Client: The target is 8-oxo-dGTP diphosphatase from Actinomycetes: MAEHVVAVAAIVADGRALLAHRHPDREWYPDCWDLVGGHIDPGERPVDALRRECREELGIEVQDPIAVPMPSSDPAVEVHGFVVSSWSGTPTNLAPDEHDDLRWFGPDELDSLRLADPAILPVLTRVLRAQVGTDPSRIPLDGG

The starting antibody Fv, numbered sequentially along each chain, is: VH: QVQLQESGPGLVKPSQTLSLTCSFSGFSLSDVIDIGGWIRQPSGKGLEWLAYIRHDDFGRYNPSLKSRLTISKDTSKNQVSLKITSVTAADTAVYFCAREIRQSFAYWGQGTLVTVSS VL: DIQMTQSTSSLSASVGDRVTITCRASQRILLFLAWYQQKPGKAVKLLIYYADNLESGVPSRFSGSGSGTDYTLTISSLQQEDFATYFCQQSMNGRFTFGQGTKLEIK

Computed backbone of the complex, before any changes:
């Protein structure tokens, strides 16, 4: 029985996914990389929550999000996942109390990250690898 | 081949500061986000996590010891260091450094014994 | 903090035995559990990460299972080199807590 219903965005470009690093002061899953998202409000459609959260946290207007199954390690949490490959605006951290960093990661970089929910890794990896072959394969090192 | 090597003083007097250094080989600290940290084990006892550090010098500490601990790194030397202030006999232990991957300690050093004795 | 309890501190077994070692968390830790092996004079070795994933280079006779609060490490056919102390570890919420350890001894 889910106590929390959330919408999350797998924002992807050039074979890479955008993740947000949860602020160290967060009560749950501090210092972990996570998908951008949040609770779905009462009466709100999941896709509308997804658009609202992306606007509020990143300052982007998503276009044509595609619903995908997204697992959760926590049975108290119901996740409505979306792949987002098109938007207007430039992703900017508009929620600095919640996230202290935004970064792009390629599929080979995800496996070693501290993820808030590692159960998303197979889905995210599959999404990213389905996009490989449209651009030269280049995976910049994070923070080096 | 990832390898970790602890270096420490062996013997420390009560009330002094214990300083430990971990040297990493087989990868560069500049190539990772989460690095790792320190775990200790008193003789015949269990393992106690002390601290970890990220590439950006953010450290997280065991809350029971936080006021006495400082973790730091020197990327140019590929080293992570731990200081424990105001040591007592309760701080006598084998100290391990370890590399963190997937919220687990994937690689460990051999450990270095530190004895706190007057 | 989340406490990890290994209720058995010492366990005697023979080569060839099937051995199970259990670990209980004071609250749900989902998949954030690892198992380690420690032998005197050797570096500690990671066996299992995320509750049931076998670390590279670890023999397939080792397996992990469990969910919620109760987790198990299984050695399907004990070998001479498996006599060691085994620790579980949780990693939920950015902190690490180890069980007290279970020493596996020759019967």
């Amino acid at each position: 029985m889910a106590e929390h219903v959330v919408a999350v965005a797998a924002i992807v470009a050039d074979g890479r996914a955008l993740l947000a690093h949860r602020h160290p002061d967060r009560e749950w899953y501090p210092d972990c990389w996570d998908l951008v998202g949040g609770h779905i409000d009462p009466g709100e459609r999941p896709v509308d929550a997804l658009r609202r959260e992306c606007r509020e946290e990143l300052g982007i207007e998503v276009q044509d999000p595609i619903a995908v199954p997204m697992p959760s390690s926590d049975p108290a949490v119901e996740v409505h996942g979306f792949v987002v490959s098109s938007w207007s605006g430039t992703p900017t951290n508009l929620a600095p109390d919640e996230h202290d960093d935004l970064r792009w990661f390629g599929p080979d970089e995800l496996d070693s990250l501290r993820l808030a929910d590692p159960a998303i890794l197979p889905v995210l990896t599959r999404v990213l690898r389905a996009q490989v072959g449209t651009d030269p394969s280049r995976i910049p090192l994070d923070g080096g | 081949q990832v390898q970790l090597q602890e270096s420490g003083p062996g013997l420390v007097k009560p009330s002094q500061t214990l300083s430990l250094t971990c040297s990493f080989s087989g990868f560069s600290l500049s190539d990772v986000i989460d690095i790792g940290g320190w775990i200790r084990q008193p003789s015949g006892k269990g393992l106690e996590w002390l601290a970890y550090i990220r590439h950006d010098d953010f450290g997280r500490y065991n809350p029971s010891l936080k006021s006495r601990l400082t973790i730091s790194k020197d990327t140019s030397k590929n080293q992570v260091s731990l200081k424990i202030t105001s040591v007592t006999a309760a701080d006598t232990a084998v100290y391990f450094c370890a590399r963190e991957i997937r919220q687990s300690f994937a690689y460990w050093g051999q450990g270095t014994l530190v004895t706190v004795s007057s | 903090d989340i406490q990890m309890t290994q209720s058995t501190s010492s366990l005697s077994a023979s080569v060839g035995d099937r051995v199970t070692i259990t670990c209980r968390a004071s609250q749900r830790i989902l998949l954030f559990l690892a198992w380690y092996q420690q032998k005197p004079g050797k570096a500690v070795k990671l066996l299992i990460y995320y509750a049931d994933n076998l670390e590279s280079g670890v023999p397939s006779r080792f397996s992990g299972s469990g969910s919620g609060t109760d987790y198990t490490l299984t050695i399907s056919s004990l070998q001479q080199e498996d006599f060691a102390t085994y620790f579980c570890q949780q990693s939920m919420n950015g902190r690490f807590t180890f069980g007290q350890g279970t020493k596996l001894e020759i019967k």

Consultant: All structures and binding effects here are computed predictions, not measurements.

Client: Would a mutant with light-chain phenylalanine 32 to tyrosine outcompete the starting design for the target?

Consultant: No, it is predicted to lose. Light-chain Phe32, in CDR-L1, rests against target Tyr29 and Pro118. Tyrosine adds only a hydroxyl, which may be hard to accommodate between those rings, but the mutant has no reliable modelled pose to confirm that. Phenylalanine stays.

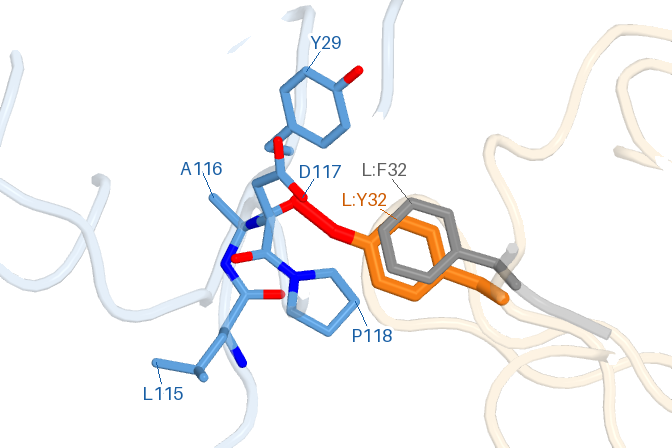
Light-chain phenylalanine 32 to tyrosine near target Tyr29 and Pro118, with the old side chain gray, the new one orange and target residues blue. Throughout, dashed lines are the polar contacts of just the one model drawn; only those that persist from model to model count as bonds in the text.

Client: Should I expect heavy-chain glutamate 100 to tyrosine to boost binding?

Consultant: No, expect a steep decline. Heavy-chain Glu100, in CDR-H3, forms a salt bridge with target Arg114. How the mutant would sit is uncertain, but a bulky neutral ring cannot supply that charge pairing, which probably explains the loss. Glutamate is kept.

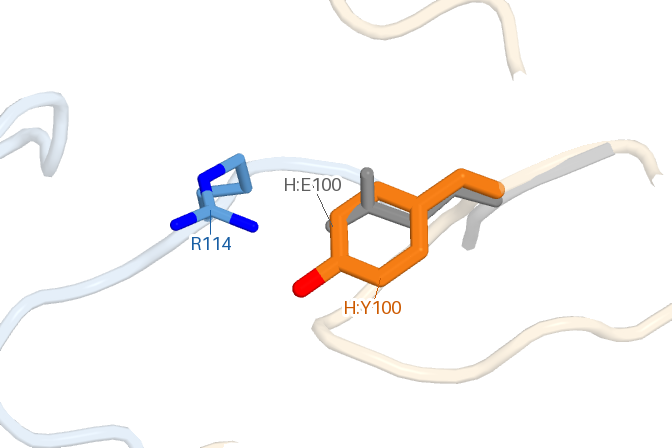
Heavy-chain glutamate 100 to tyrosine, laid onto the earlier design's pose beside target Arg114.

Client: Does light-chain arginine 28 to serine impair binding?

Consultant: No, predicted binding is left about the same. Light-chain Arg28, in CDR-L1, makes a salt bridge with target Asp74, while serine finds no lasting partner. That bridge seems dispensable, perhaps because water competes for both charges. With no gain, the swap is not carried forward.

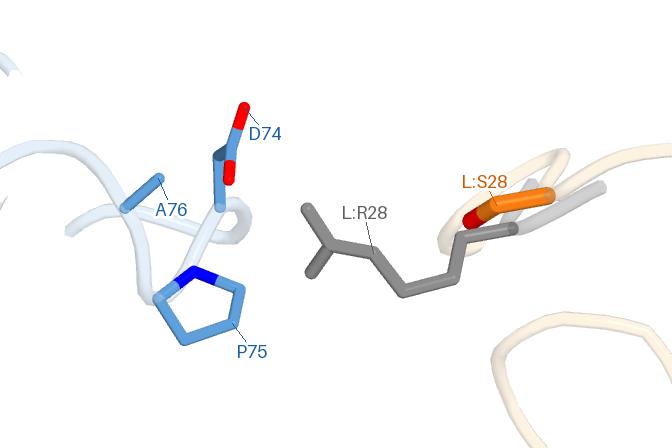
Light-chain arginine 28 to serine, with target Asp74, Pro75 and Ala76.

Client: Would heavy-chain isoleucine 33 to threonine beat the starting design?

Consultant: No, it would be expected to lose. Heavy-chain Ile33, in CDR-H1, lies against target Trp33 and Phe105. Threonine is smaller and more polar, so it probably suits this aromatic patch less well, though the mutant's pose is too uncertain to tell. Isoleucine stays.

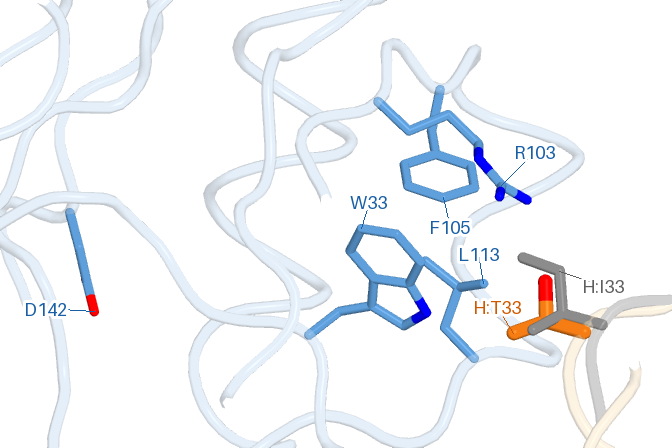
Heavy-chain isoleucine 33 to threonine, among target Trp33, Arg103, Phe105 and Leu113.

Client: Should I expect a boost from light-chain leucine 31 to isoleucine?

Consultant: Yes, a boost is predicted. Light-chain Leu31, in CDR-L1, touches target Ser73 and Pro118, whereas isoleucine here touches only the proline. Branching closer to the backbone may improve the fit or steady the loop, but the contacts alone do not explain the gain. This becomes the best design so far.

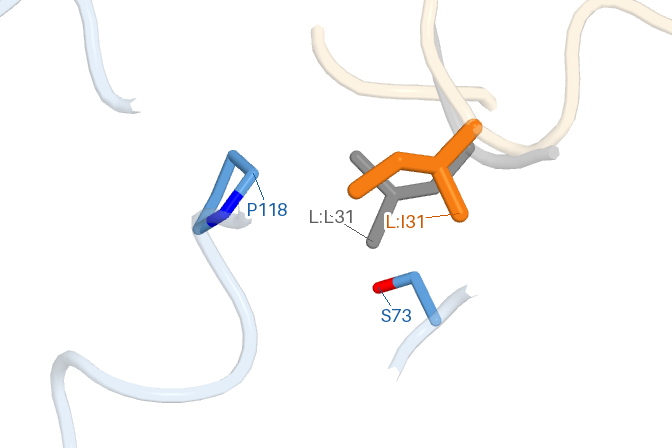
Light-chain leucine 31 to isoleucine, beside target Ser73 and Pro118.

Client: Does heavy-chain arginine 60 to phenylalanine impair binding of that design?

Consultant: Yes, modelled binding is impaired. Heavy-chain Arg60, in CDR-H2, hydrogen-bonds to the backbone of target Pro24. Phenylalanine leans on that proline but cannot make the bond. Elsewhere, heavy-chain His55 gains a hydrogen bond to target Arg103 and heavy-chain Arg102 reaches target Ser112, apparently without making up the difference. The swap is dropped.

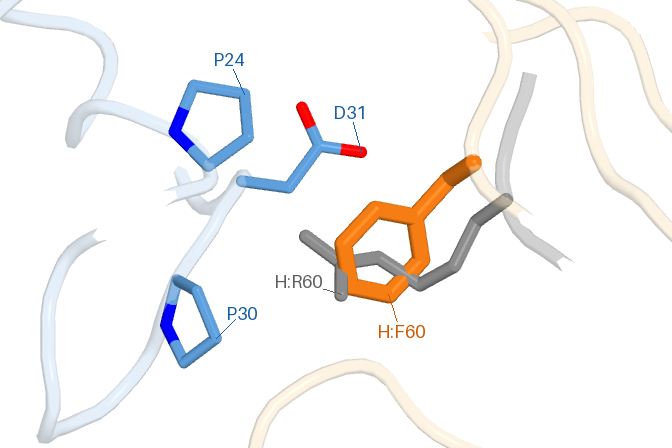
Heavy-chain arginine 60 to phenylalanine, with target Pro24, Pro30 and Asp31.

Client: Would a mutant combining heavy-chain arginine 102 to glycine with light-chain glycine 94 to alanine outcompete the best design so far?

Consultant: Yes, the predictions suggest it would. In CDR-H3, heavy-chain Arg102 packs against target Asp111 and forms a salt bridge with it. Glycine trades those contacts for a backbone-to-backbone hydrogen bond with target Ser112. In CDR-L3, light-chain Gly94 only grazes target Pro30 and Arg114, and alanine does likewise while also brushing target Asp31.

Meanwhile, heavy-chain Asp34 gains a salt bridge with target Arg114, light-chain Asn93 meets target Pro30, and heavy-chain Arg54 loses its hydrogen bond to target His21. Both swaps carry forward, though this mutant alone cannot divide the credit.

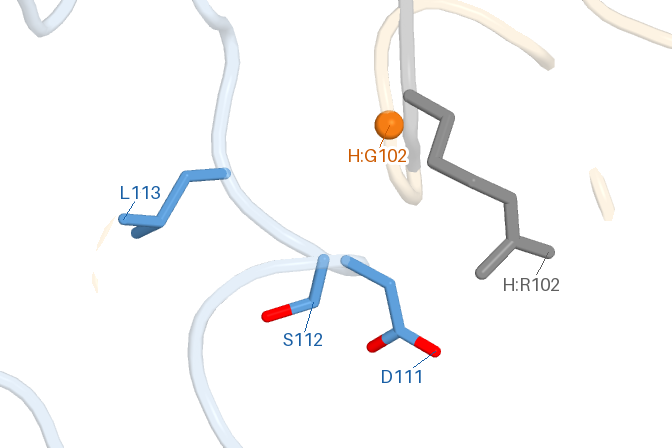
Heavy-chain arginine 102 to glycine, beside target Asp111, Ser112 and Leu113.

Client: Should I expect the reverse swap, heavy-chain glycine 102 to arginine, to boost binding?

Consultant: Yes, expect a boost. The backbone bond to target Ser112 goes, but the packing and salt bridge with target Asp111 return, and these seem to be worth more. This is now the best design so far. It differs from the design before the double swap only by light-chain Ala94, so the earlier gain evidently comes from alanine. Its light contacts hardly explain that, though it may stiffen the loop.

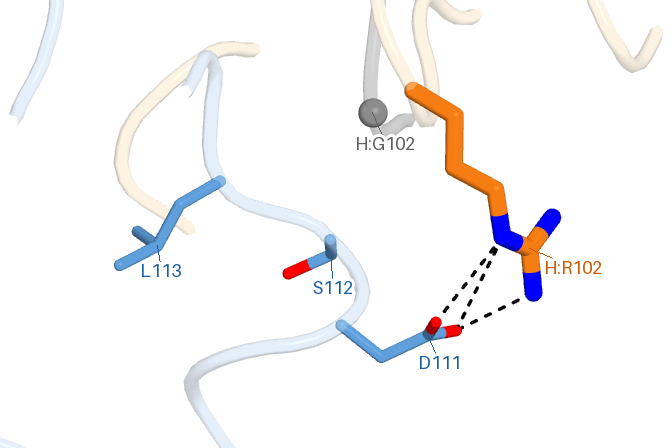
Heavy-chain glycine 102 to arginine, beside target Asp111, Ser112 and Leu113.

Client: Does heavy-chain tyrosine 52 to tryptophan impair binding?

Consultant: Yes, binding is predicted to weaken. Heavy-chain Tyr52, in CDR-H2, hydrogen-bonds to target Asp31 and lies against target Arg114. Tryptophan touches both but loses the bond. Target Asp31 also switches its salt bridge from heavy-chain Arg54 to heavy-chain Arg60, and heavy-chain His55 gains a hydrogen bond to target Arg103. The larger ring probably disturbs a polar network that suits tyrosine's hydroxyl. Tyrosine stays.

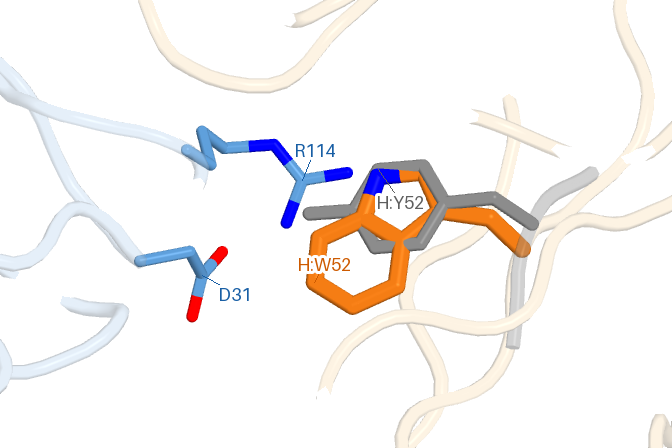
Heavy-chain tyrosine 52 to tryptophan, with target Asp31 and Arg114.

Client: Would heavy-chain glutamine 103 to histidine outcompete the best design so far?

Consultant: Yes, it is predicted to, and it takes that design's place. At this CDR-H3 position, both residues contact target Arg114 and hydrogen-bond to the backbone of target Leu115. The differences lie around them: heavy-chain Tyr52 gains a hydrogen bond to target Arg114, and heavy-chain Arg102 adds a backbone bond with target Ser112. Light-chain Asn93 lets go of target Pro30 and the backbone of target Tyr29. The more rigid histidine may help settle the heavy-chain loops against the target.

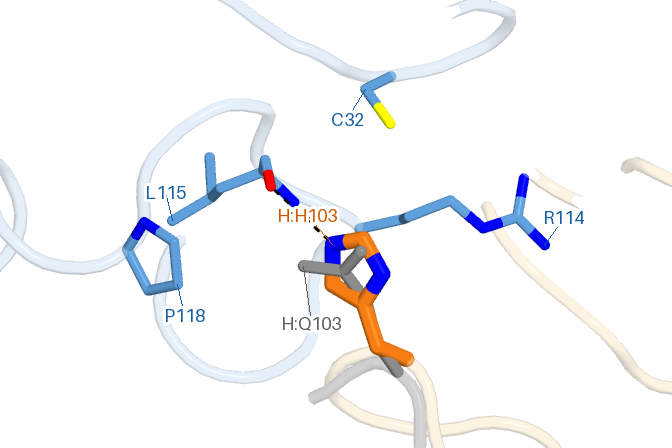
Heavy-chain glutamine 103 to histidine, among target Cys32, Arg114, Leu115 and Pro118.

Client: Should I expect heavy-chain histidine 103 to glutamate to strengthen binding?

Consultant: No, expect a large decline. Glutamate still touches target Arg114 but forms no salt bridge with it, and the bond to the backbone of target Leu115 disappears. Glutamine and histidine side chains can donate a hydrogen bond while charged glutamate cannot, which would fit all three results. Heavy-chain Arg54 also leaves target His21, although light-chain Asn93 regains its lost contacts. Histidine is kept.

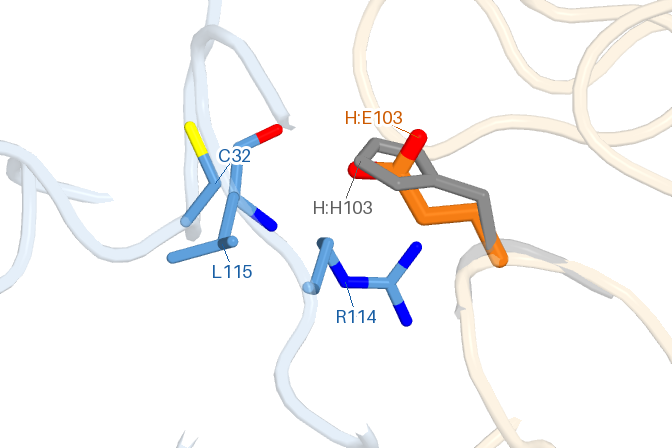
Heavy-chain histidine 103 to glutamate, with target Cys32, Arg114 and Leu115.

Client: Does heavy-chain phenylalanine 58 to glutamate impair binding?

Consultant: Yes, computed binding suffers badly. Heavy-chain Phe58, in CDR-H2, rests on target Pro24, and glutamate holds no stable contact. Heavy-chain Arg60 exchanges its bond to that proline's backbone for packing, and takes over the salt bridge to target Asp31 from heavy-chain Arg54. Losing a hydrophobic contact and adding an acid near that aspartate may both hurt. Phenylalanine stays.

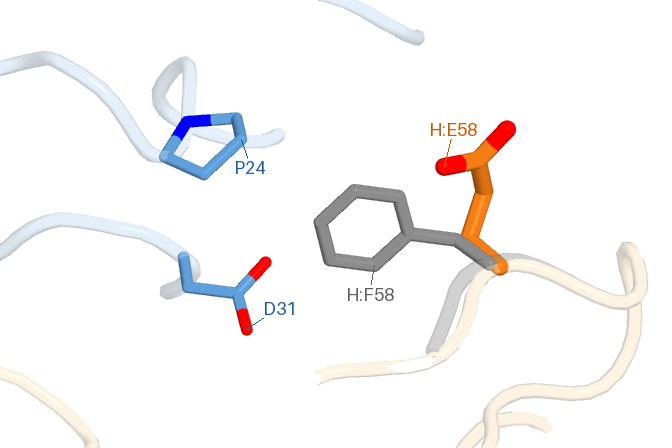
Heavy-chain phenylalanine 58 to glutamate, near target Pro24 and Asp31.

Client: Would heavy-chain arginine 102 to asparagine, together with light-chain tyrosine 50 to leucine, beat the best design so far?

Consultant: No, the pair is predicted to lose. Heavy-chain Asn102 keeps the backbone bond with target Ser112 but gives up arginine's packing and the salt bridge to target Asp111. In CDR-L2, light-chain Leu50 touches target Pro118, as tyrosine does. Light-chain Asn93 picks up target Tyr29 and Pro30, while light-chain Ala94 slips off the latter. The missing charge is a reasonable suspect, but neither swap is isolated, and neither is kept.

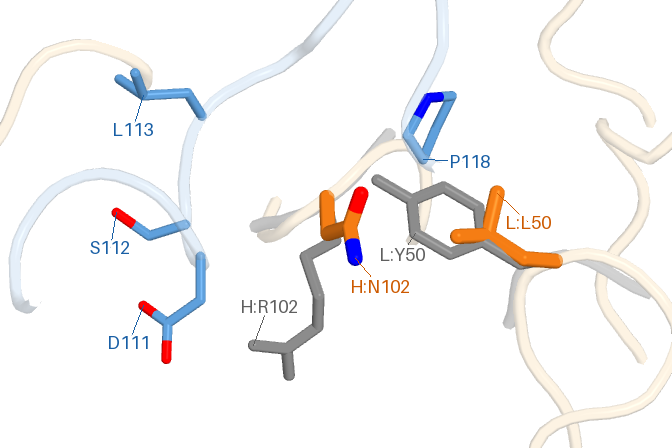
Heavy-chain arginine 102 to asparagine and light-chain tyrosine 50 to leucine, with target Asp111, Ser112, Leu113 and Pro118.

Client: Should I expect heavy-chain arginine 102 to lysine to boost binding?

Consultant: No, a sharp decline is predicted. Lysine preserves the packing against target Asp111 and Ser112 and the salt bridge, losing only the backbone bond to that serine. That does not fully explain so large a drop. Charge alone seems insufficient, and arginine's broad, flat tip may hold the loop in a way lysine cannot. Arginine stays.

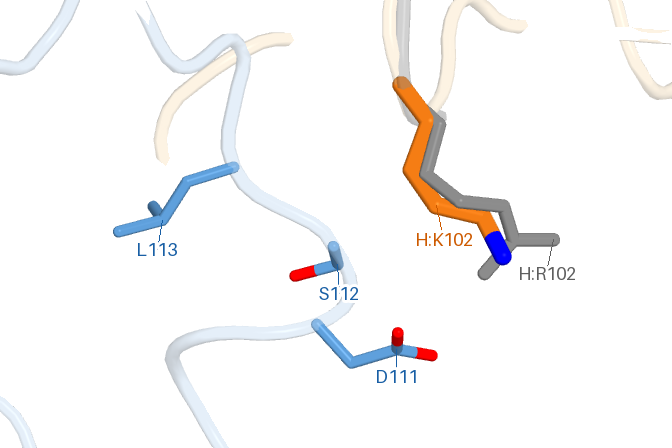
Heavy-chain arginine 102 to lysine, beside target Asp111, Ser112 and Leu113.

Client: Does heavy-chain aspartate 34 to valine, combined with light-chain methionine 92 to phenylalanine, impair binding?

Consultant: Yes, predicted binding is impaired. Heavy-chain Asp34, in CDR-H1, hydrogen-bonds to the backbone of target Arg114, whereas valine merely rests against that residue. In CDR-L3, light-chain Phe92 keeps methionine's contact with target Tyr29 and adds target Trp28. Light-chain Asn93 gains bonds to the backbones of target Glu27 and Tyr29 and touches target Pro30. Losing aspartate's bond may outweigh these additions, but either swap could be responsible. Both are dropped.

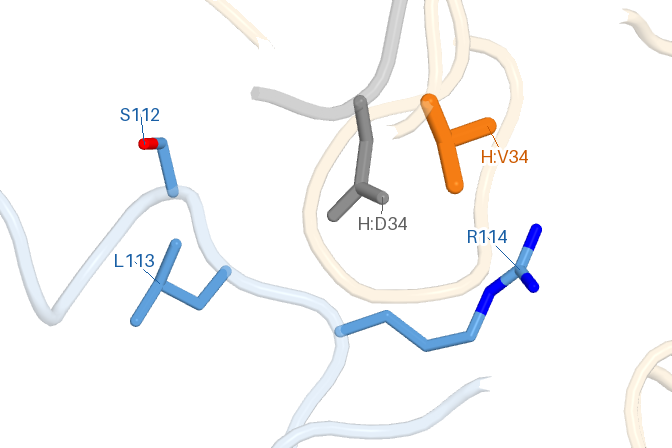
Heavy-chain aspartate 34 to valine, with target Ser112, Leu113 and Arg114.

Client: Which design comes out best overall?

Consultant: The one carrying light-chain leucine 31 to isoleucine, light-chain glycine 94 to alanine and heavy-chain glutamine 103 to histidine. It is predicted to bind far better than the start, and its interface is modelled with confidence.

Its sequence is: VH: QVQLQESGPGLVKPSQTLSLTCSFSGFSLSDVIDIGGWIRQPSGKGLEWLAYIRHDDFGRYNPSLKSRLTISKDTSKNQVSLKITSVTAADTAVYFCAREIRHSFAYWGQGTLVTVSS VL: DIQMTQSTSSLSASVGDRVTITCRASQRILIFLAWYQQKPGKAVKLLIYYADNLESGVPSRFSGSGSGTDYTLTISSLQQEDFATYFCQQSMNARFTFGQGTKLEIK

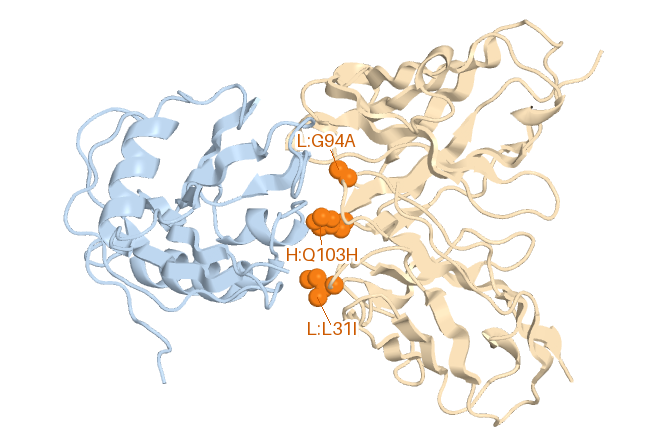
The whole final complex, with the target pale blue, the binder pale orange and side chains that differ from the start as orange spheres.

Client: What does this target want from a binder?

Consultant: The predictions favor precise polar contacts along target Asp111 to Leu115. Heavy-chain Arg102 pairs with target Asp111, heavy-chain Glu100 pairs with target Arg114, and heavy-chain Asp34 and His103 bond to the target backbone. They also favor the hydroxyl of heavy-chain Tyr52 at target Asp31, and a donor, heavy-chain Arg60, at the backbone of target Pro24.

Against the target's rings they favor nonpolar side chains: heavy-chain Ile33 on target Trp33 and Phe105, heavy-chain Phe58 on target Pro24, and light-chain Ile31 and Phe32 on target Pro118. Alanine is preferred to glycine at light-chain position 94, while light-chain position 28 tolerates serine.

They argue against making those nonpolar contacts polar, putting larger rings at heavy-chain positions 52 or 100, placing an acid at heavy-chain position 103, or treating lysine as a substitute for heavy-chain Arg102.